# Binding a helix and a strand of citrate lyase holo-[acyl-carrier protein] synthase

A valine near the end of a helix is the landmark of this site on Clostridium citrate lyase holo-[acyl-carrier protein] synthase. An 80-residue minibinder settles around it and pairs with a neighboring target strand. Every structure and binding outcome here is computed rather than measured.

Target sequence: MGYTAEDLLNEREKRVILQQNIMLVHKKPLVFIRVNYPGLNKTNPLTEKILKAIDKCVSDVFGNKIRLKIYRITSEGPNITMVIDMEAMEIKKLTIEIEDKNSLGRCVDIDVYNPNTFMSISRTSLGYAPRKCYICNDIAQNCIRNKKHTISSVIEYINKSYKEVKEI

Starting binder, the initial lead: RRIVLQFEKKPNGEITVTNLSEGSPEEIITKEEAAAILKFLLSLTGTDYDEAKSRIVSIQIDDLLARKGDVLRVEAFLKN

Modelled complex:
Amino acid sequence: MGYTAEDLLNEREKRVILQQNIMLVHKKPLVFIRVNYPGLNKTNPLTEKILKAIDKCVSDVFGNKIRLKIYRITSEGPNITMVIDMEAMEIKKLTIEIEDKNSLGRCVDIDVYNPNTFMSISRTSLGYAPRKCYICNDIAQNCIRNKKHTISSVIEYINKSYKEVKEI
Amino acid sequence: RRIVLQFEKKPNGEITVTNLSEGSPEEIITKEEAAAILKFLLSLTGTDYDEAKSRIVSIQIDDLLARKGDVLRVEAFLKN
Repeated sequence: MGYTAEDLLNEREKRVILQQNIMLVHKKPLVFIRVNYPGLNKTNPLTEKILKAIDKCVSDVFGNKIRLKIYRITSEGPNITMVIDMEAMEIKKLTIEIEDKNSLGRCVDIDVYNPNTFMSISRTSLGYAPRKCYICNDIAQNCIRNKKHTISSVIEYINKSYKEVKEI
Repeated sequence: RRIVLQFEKKPNGEITVTNLSEGSPEEIITKEEAAAILKFLLSLTGTDYDEAKSRIVSIQIDDLLARKGDVLRVEAFLKN
């Protein structure tokens, strides 16, 4: 059974409340990882494998600084919430590096939240360029806003990216 | 040391928990038991136990395992 658009919106609201409560309890930065998969069918073998690979990469980078890791499968697809005992700005710099340099990092969003404000830290607040589209190298926000790529073409690109990683 | 628990909402609507860190078999639990276990696990590494525990009072398992087939796995990394 698939998820509806209403399921997705409801899950986002519930997730935000959960994550705020976690930050109140731990008073440490929170990291949220999800696969940028278009459409409503976000839970599938490909997204699970991509998240697993990124989970390993992030876990290797942060090591014993990770205090809590929550893996969920929901209408938002497979996703991970982490509490990391490190300064939020340092975490954000490292997560930007993962997003930009890992071959699958372009297919995921790694959000970092300040535990005092509950606000995510933007790339541009650190002087980084906006996120690039992984299909055409335009600014990703412009591609989404203009619906520049079909859902099937985005999925095809994600599949190709994963297959290239596994051919080694 | 870490504690790894996996909660699932089964196709028949039952909630189960598996202790993956100990390799324990899957157990059927009530919604209230799942919520209590989850609240405790999420608070284990909190800064101020009493204050933190009171602020997680409204966690509802129906929000975290809303649909049959939903999975929730929590890894808590405890200090020595």

At the outset, binder residues 45–56 gather around target L24, V25 and H26, while the binder's third strand forms backbone hydrogen bonds along target R67–I73. Each variant is built on the current lead and compared with it.

## The first helix and the paired strands

Within the binder, L42→M with D70→N greatly decreases predicted affinity. L42 rests against target L68 and I70, whereas methionine trades that packing for a backbone hydrogen bond to target H26. N70 loses the aspartate's hydrogen bond to target Y3. Either loss could be responsible.

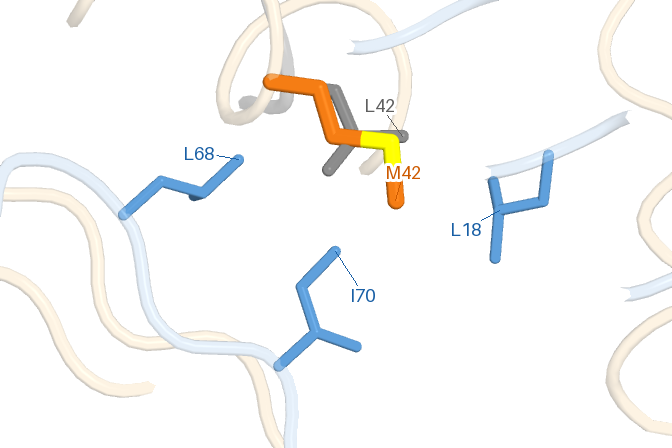
L42→M near target L18, L68 and I70, with the old side chain gray, the new one orange and target residues blue. In every panel, a dashed line is a polar contact in that particular model; a bond that most other predictions lack is treated as absent in the text.

Think of G46→L as a roughly neutral mutation for predicted binding. The loop glycine only grazes target V25 and H26, and leucine packs against both. The added contact brings no evident benefit, so glycine stays.

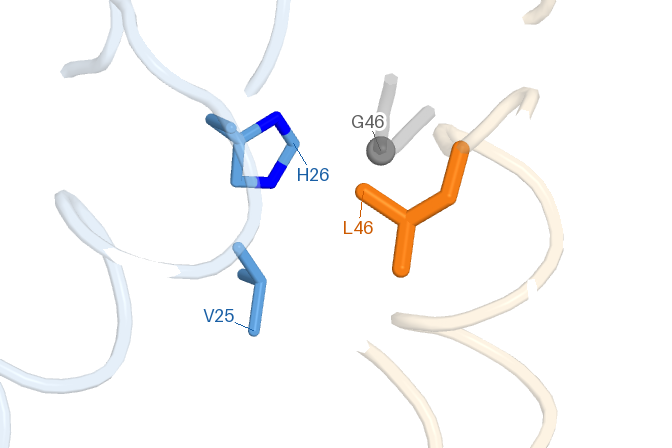
G46→L beside target V25 and H26.

Under E75→R, predicted affinity moves sharply downward. E75 pairs with target K69 through the backbone, lies against its side chain and forms a salt bridge with it. With arginine, the model finds no reliable pose, plausibly because the favorable charge pairing is gone.

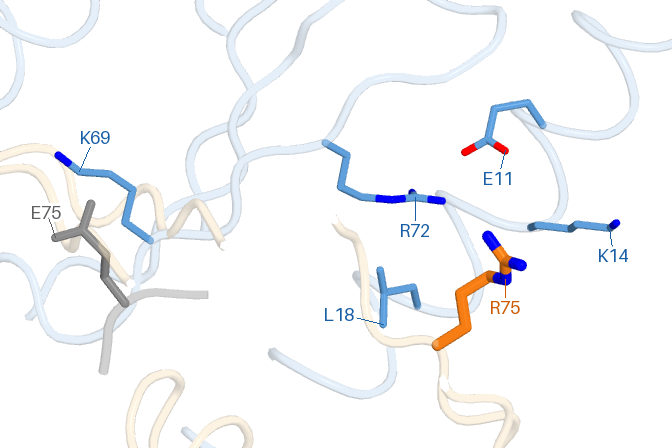
E75→R overlaid on the earlier design's pose, with target residues including K69 and R72.

Given D70→L, the model expects greatly diminished binding. A leucine side chain cannot accept the hydrogen bond from target Y3, and the complex no longer models convincingly. Since asparagine also loses that bond, the carboxylate itself may matter.

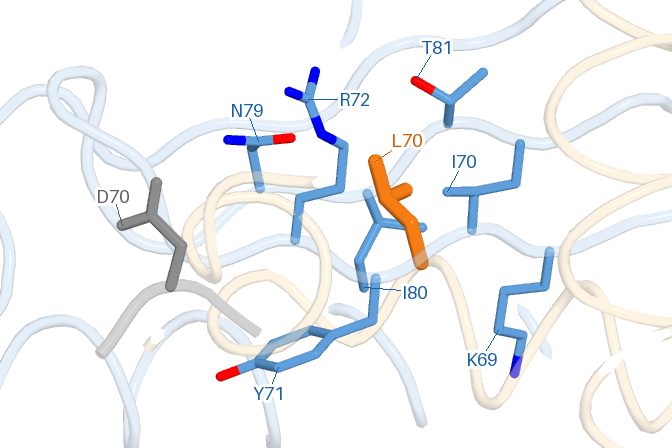
D70→L overlaid on the earlier design's pose, with target residues including I70, Y71 and R72.

## The loops along the target helix

D48→S renders the binder more potent in the prediction. The aspartate has no consistent target contact, and serine merely brushes target V25. Around it, however, binder T47 gains a hydrogen bond to that valine's backbone, and binder R55 and I59 meet target N21, although binder I56 leaves the valine. A small, uncharged residue may let the loop seat better. This variant becomes the current lead.

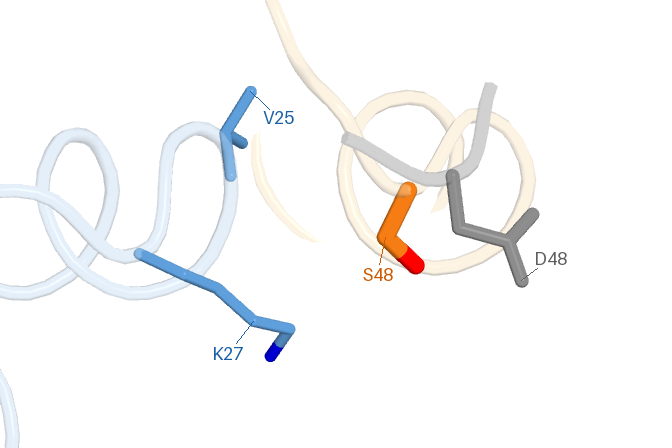
D48→S near target V25 and K27.

For the I59→T and L64→A variant, predicted affinity declines steeply. Both original side chains cover target L18, and I59 also reaches target N21. With both shortened, no dependable pose emerges. Lost hydrophobic cover is a likely cause, though I cannot divide the effect between them.

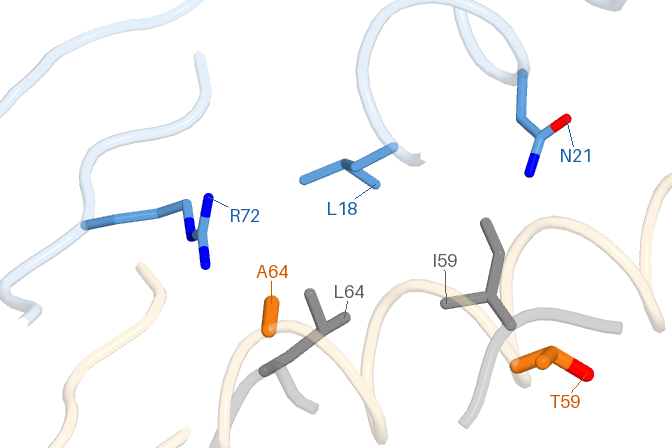
I59→T and L64→A beside target L18, N21 and R72.

## Across the strand and helix contacts

Within the binder, F77→I decreases predicted affinity. The phenylalanine ring lies against target I66 and R67. Isoleucine keeps the backbone pairing and packing with the arginine but loses target I66, and the return of binder I56 to target V25 does not compensate. The ring's broad surface seems useful here.

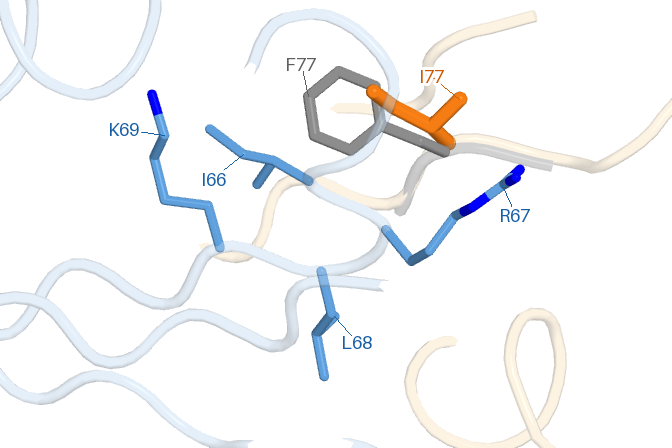
F77→I alongside target I66, R67, L68 and K69.

Think of G46→M with L64→D as a downgrade to predicted binding. M46 packs against target V25, which glycine only skims, and D64 exchanges packing on target L18 for a salt bridge to target R72. Meanwhile, binder T45 and T47 lose backbone-mediated hydrogen bonds to target H26 and V25. The new ion pair evidently fails to offset the combined losses.

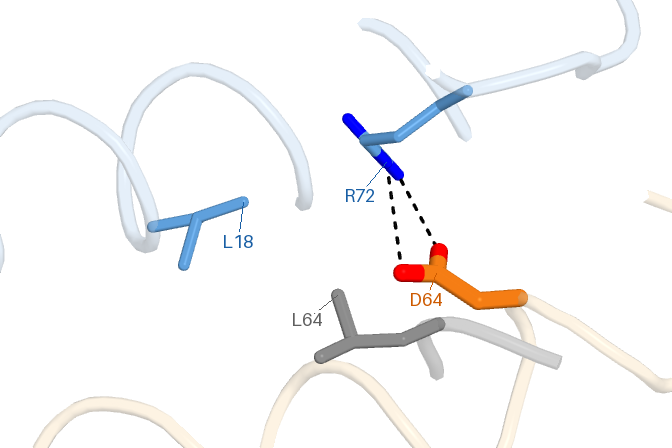
L64→D near target L18 and R72.

Under L42→M and L72→M, predicted affinity moves downward. M72 keeps the leucine's contact with target R72 and adds target I70. M42, however, gives up target L68, and the same threonine hydrogen bonds disappear. I suspect position 42, since both variants with methionine there lose that packing, but neither isolates it.

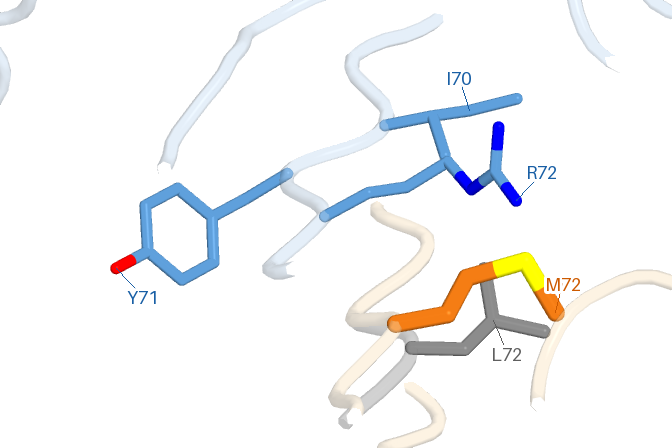
L72→M beside target I70, Y71 and R72.

Given F77→M and K79→M, the model expects diminished binding. M77 retains target R67 but swaps target I66 for target N64. M79 removes a positive charge from beside the arginine, along with the lysine's packing against it. Farther away, binder T47 loses its backbone pairing with target V25, and binder R55 and I59 leave target N21. Any electrostatic relief appears to be outweighed.

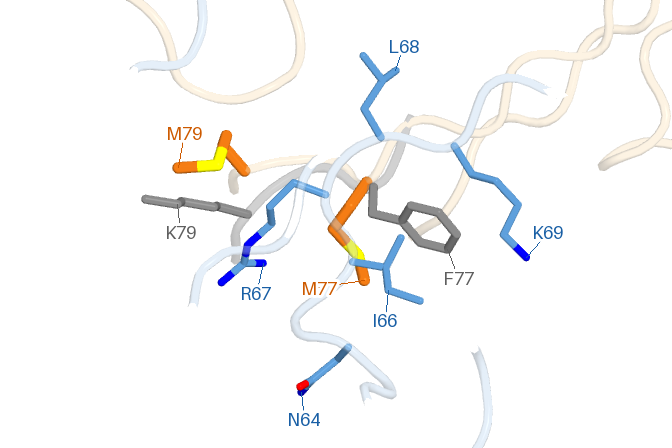
F77→M and K79→M near target N64, I66 and R67.

E75→F with L78→D renders the binder far less potent in the prediction. Phenylalanine preserves the backbone pairing and packing with target K69 but cannot form the salt bridge. L78 only grazes target R67, and D78 has no stable contact. This again suggests that position 75 needs its acid, although the aspartate could also disturb the binder's own strand.

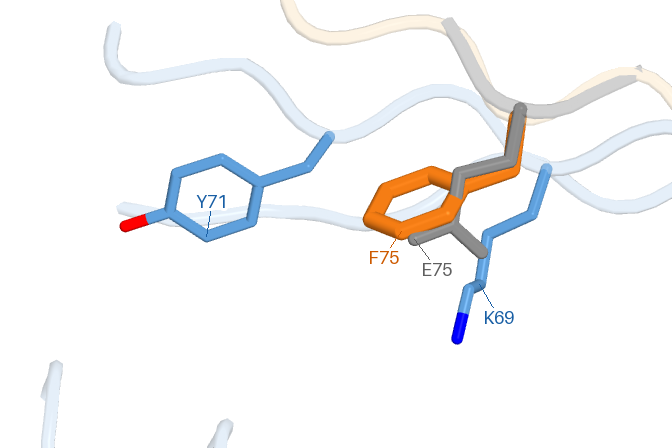
E75→F beside target K69 and Y71.

## Around target V25

For the L42→A variant, predicted affinity declines sharply. Leucine reaches from the first helix to target L68, and with alanine the model cannot place the binder with confidence. A methyl group is probably too short to fill this hydrophobic space.

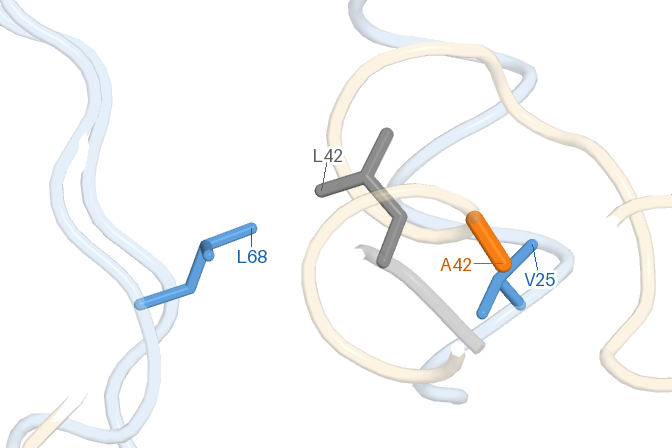
L42→A overlaid on the earlier design's pose, with target V25 and L68.

Within the binder, S48→Y greatly decreases predicted affinity. Where serine just brushes target V25, tyrosine packs against target N21 and L24. But binder T45 loses its hydrogen bonds to target H26, and binder T47 its backbone pairing with the valine. The bulky ring seems to win its contacts by displacing the loop.

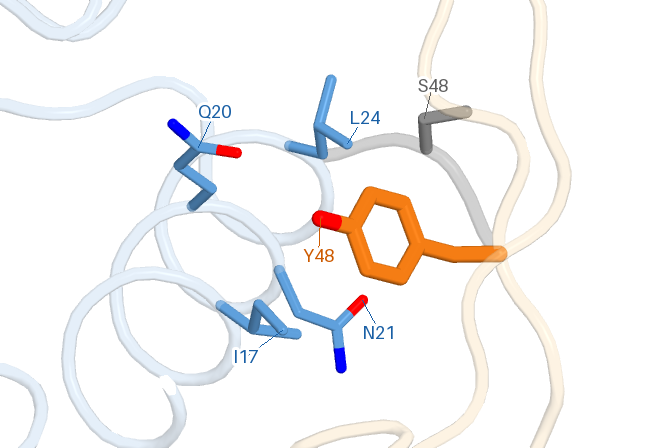
S48→Y with the old binder overlaid on the new pose, near target I17, Q20, N21 and L24.

Think of G46→K with A52→V as a major downgrade to predicted binding. Lysine loses even the glycine's light touch on the target. Alanine fits against target V25, while the larger valine scarcely meets it, and both binder threonines lose backbone hydrogen bonds. Crowding at 52 could explain this, but the lysine may contribute.

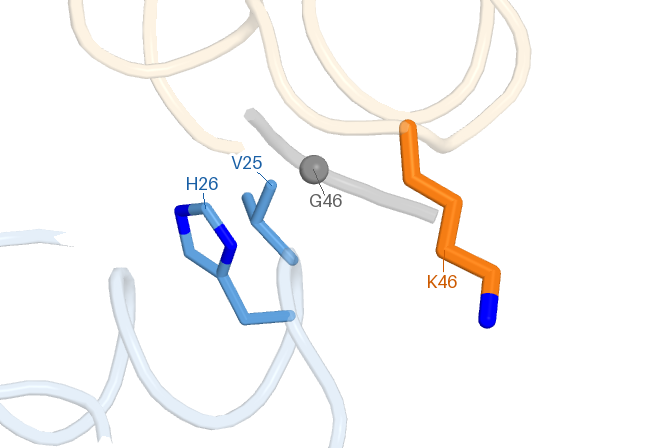
G46→K near target V25 and H26.

## The ends of the binder's third strand

Under V71→K, predicted affinity moves sharply downward. Lysine keeps the backbone pairing with target I73 and adds packing against it, so the local contacts do not explain the result. The losses are distant: binder T47 releases target V25, and binder R55 leaves target N21.

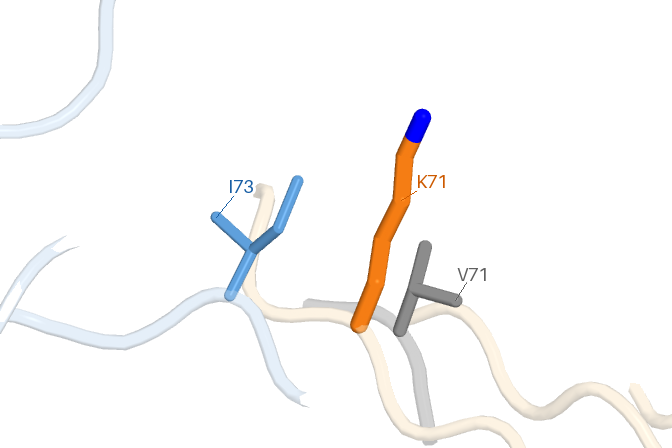
V71→K beside target I73.

Given Y49→N and K79→P, the model expects improved binding. Y49 has no consistent contact, and asparagine only grazes target K27. Proline gives up the lysine's packing on target R67 but removes its like charge. Binder F77 gains target K69 and binder I56 regains target V25, while binder T45, R55 and V74 each lose a contact. Charge relief may help, but it was insufficient in the variant carrying M79, and neither mutation is tested alone. Both are carried forward.

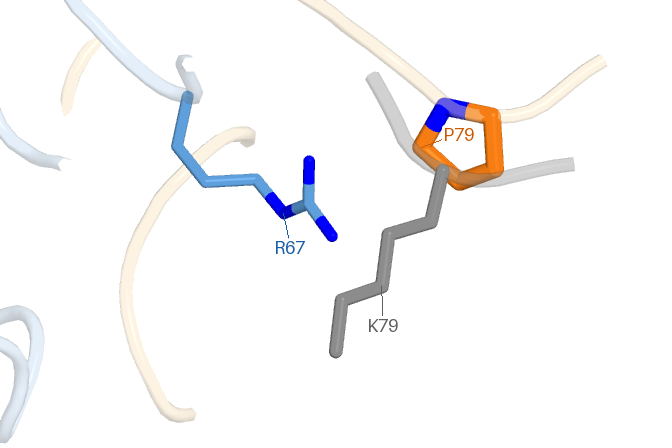
K79→P near target R67.

## What the target wants

The best design carries D48→S, Y49→N and K79→P. Its interface is confidently modelled, and its predicted binding is far better than the starting binder's.

Final sequence: RRIVLQFEKKPNGEITVTNLSEGSPEEIITKEEAAAILKFLLSLTGTSNDEAKSRIVSIQIDDLLARKGDVLRVEAFLPN

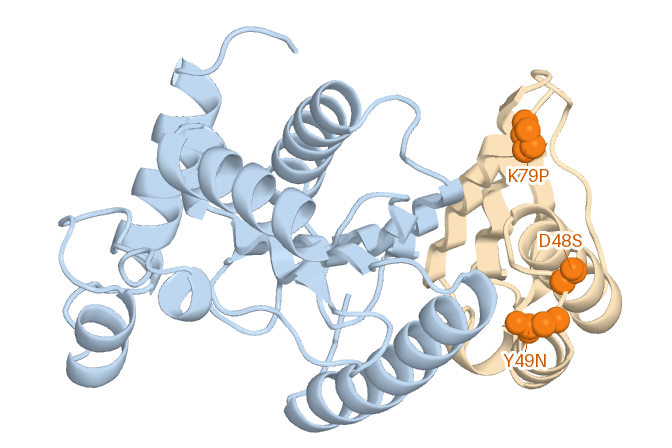
The final complex, with the target pale blue, the binder pale orange and side chains that differ from the start as orange spheres.

The predictions favor a paired binder strand with glutamate at 75 facing target K69, aspartate at 70 meeting target Y3, phenylalanine at 77 covering target I66, and valine rather than lysine at 71. They favor leucine at 42 against target L68 and, on evidence from paired mutations, substantial hydrophobic side chains at 59 and 64 over target L18.

Around target V25 and H26, the model prefers an intact set of loop contacts from binder T45 and T47, a small neutral residue at 48 and probably a small one at 52. Asparagine at 49 and proline at 79 are favored as a pair. The changes to avoid are those that remove the strand's acids, shorten the hydrophobic contacts or add bulk at the expense of the loop's hydrogen bonds.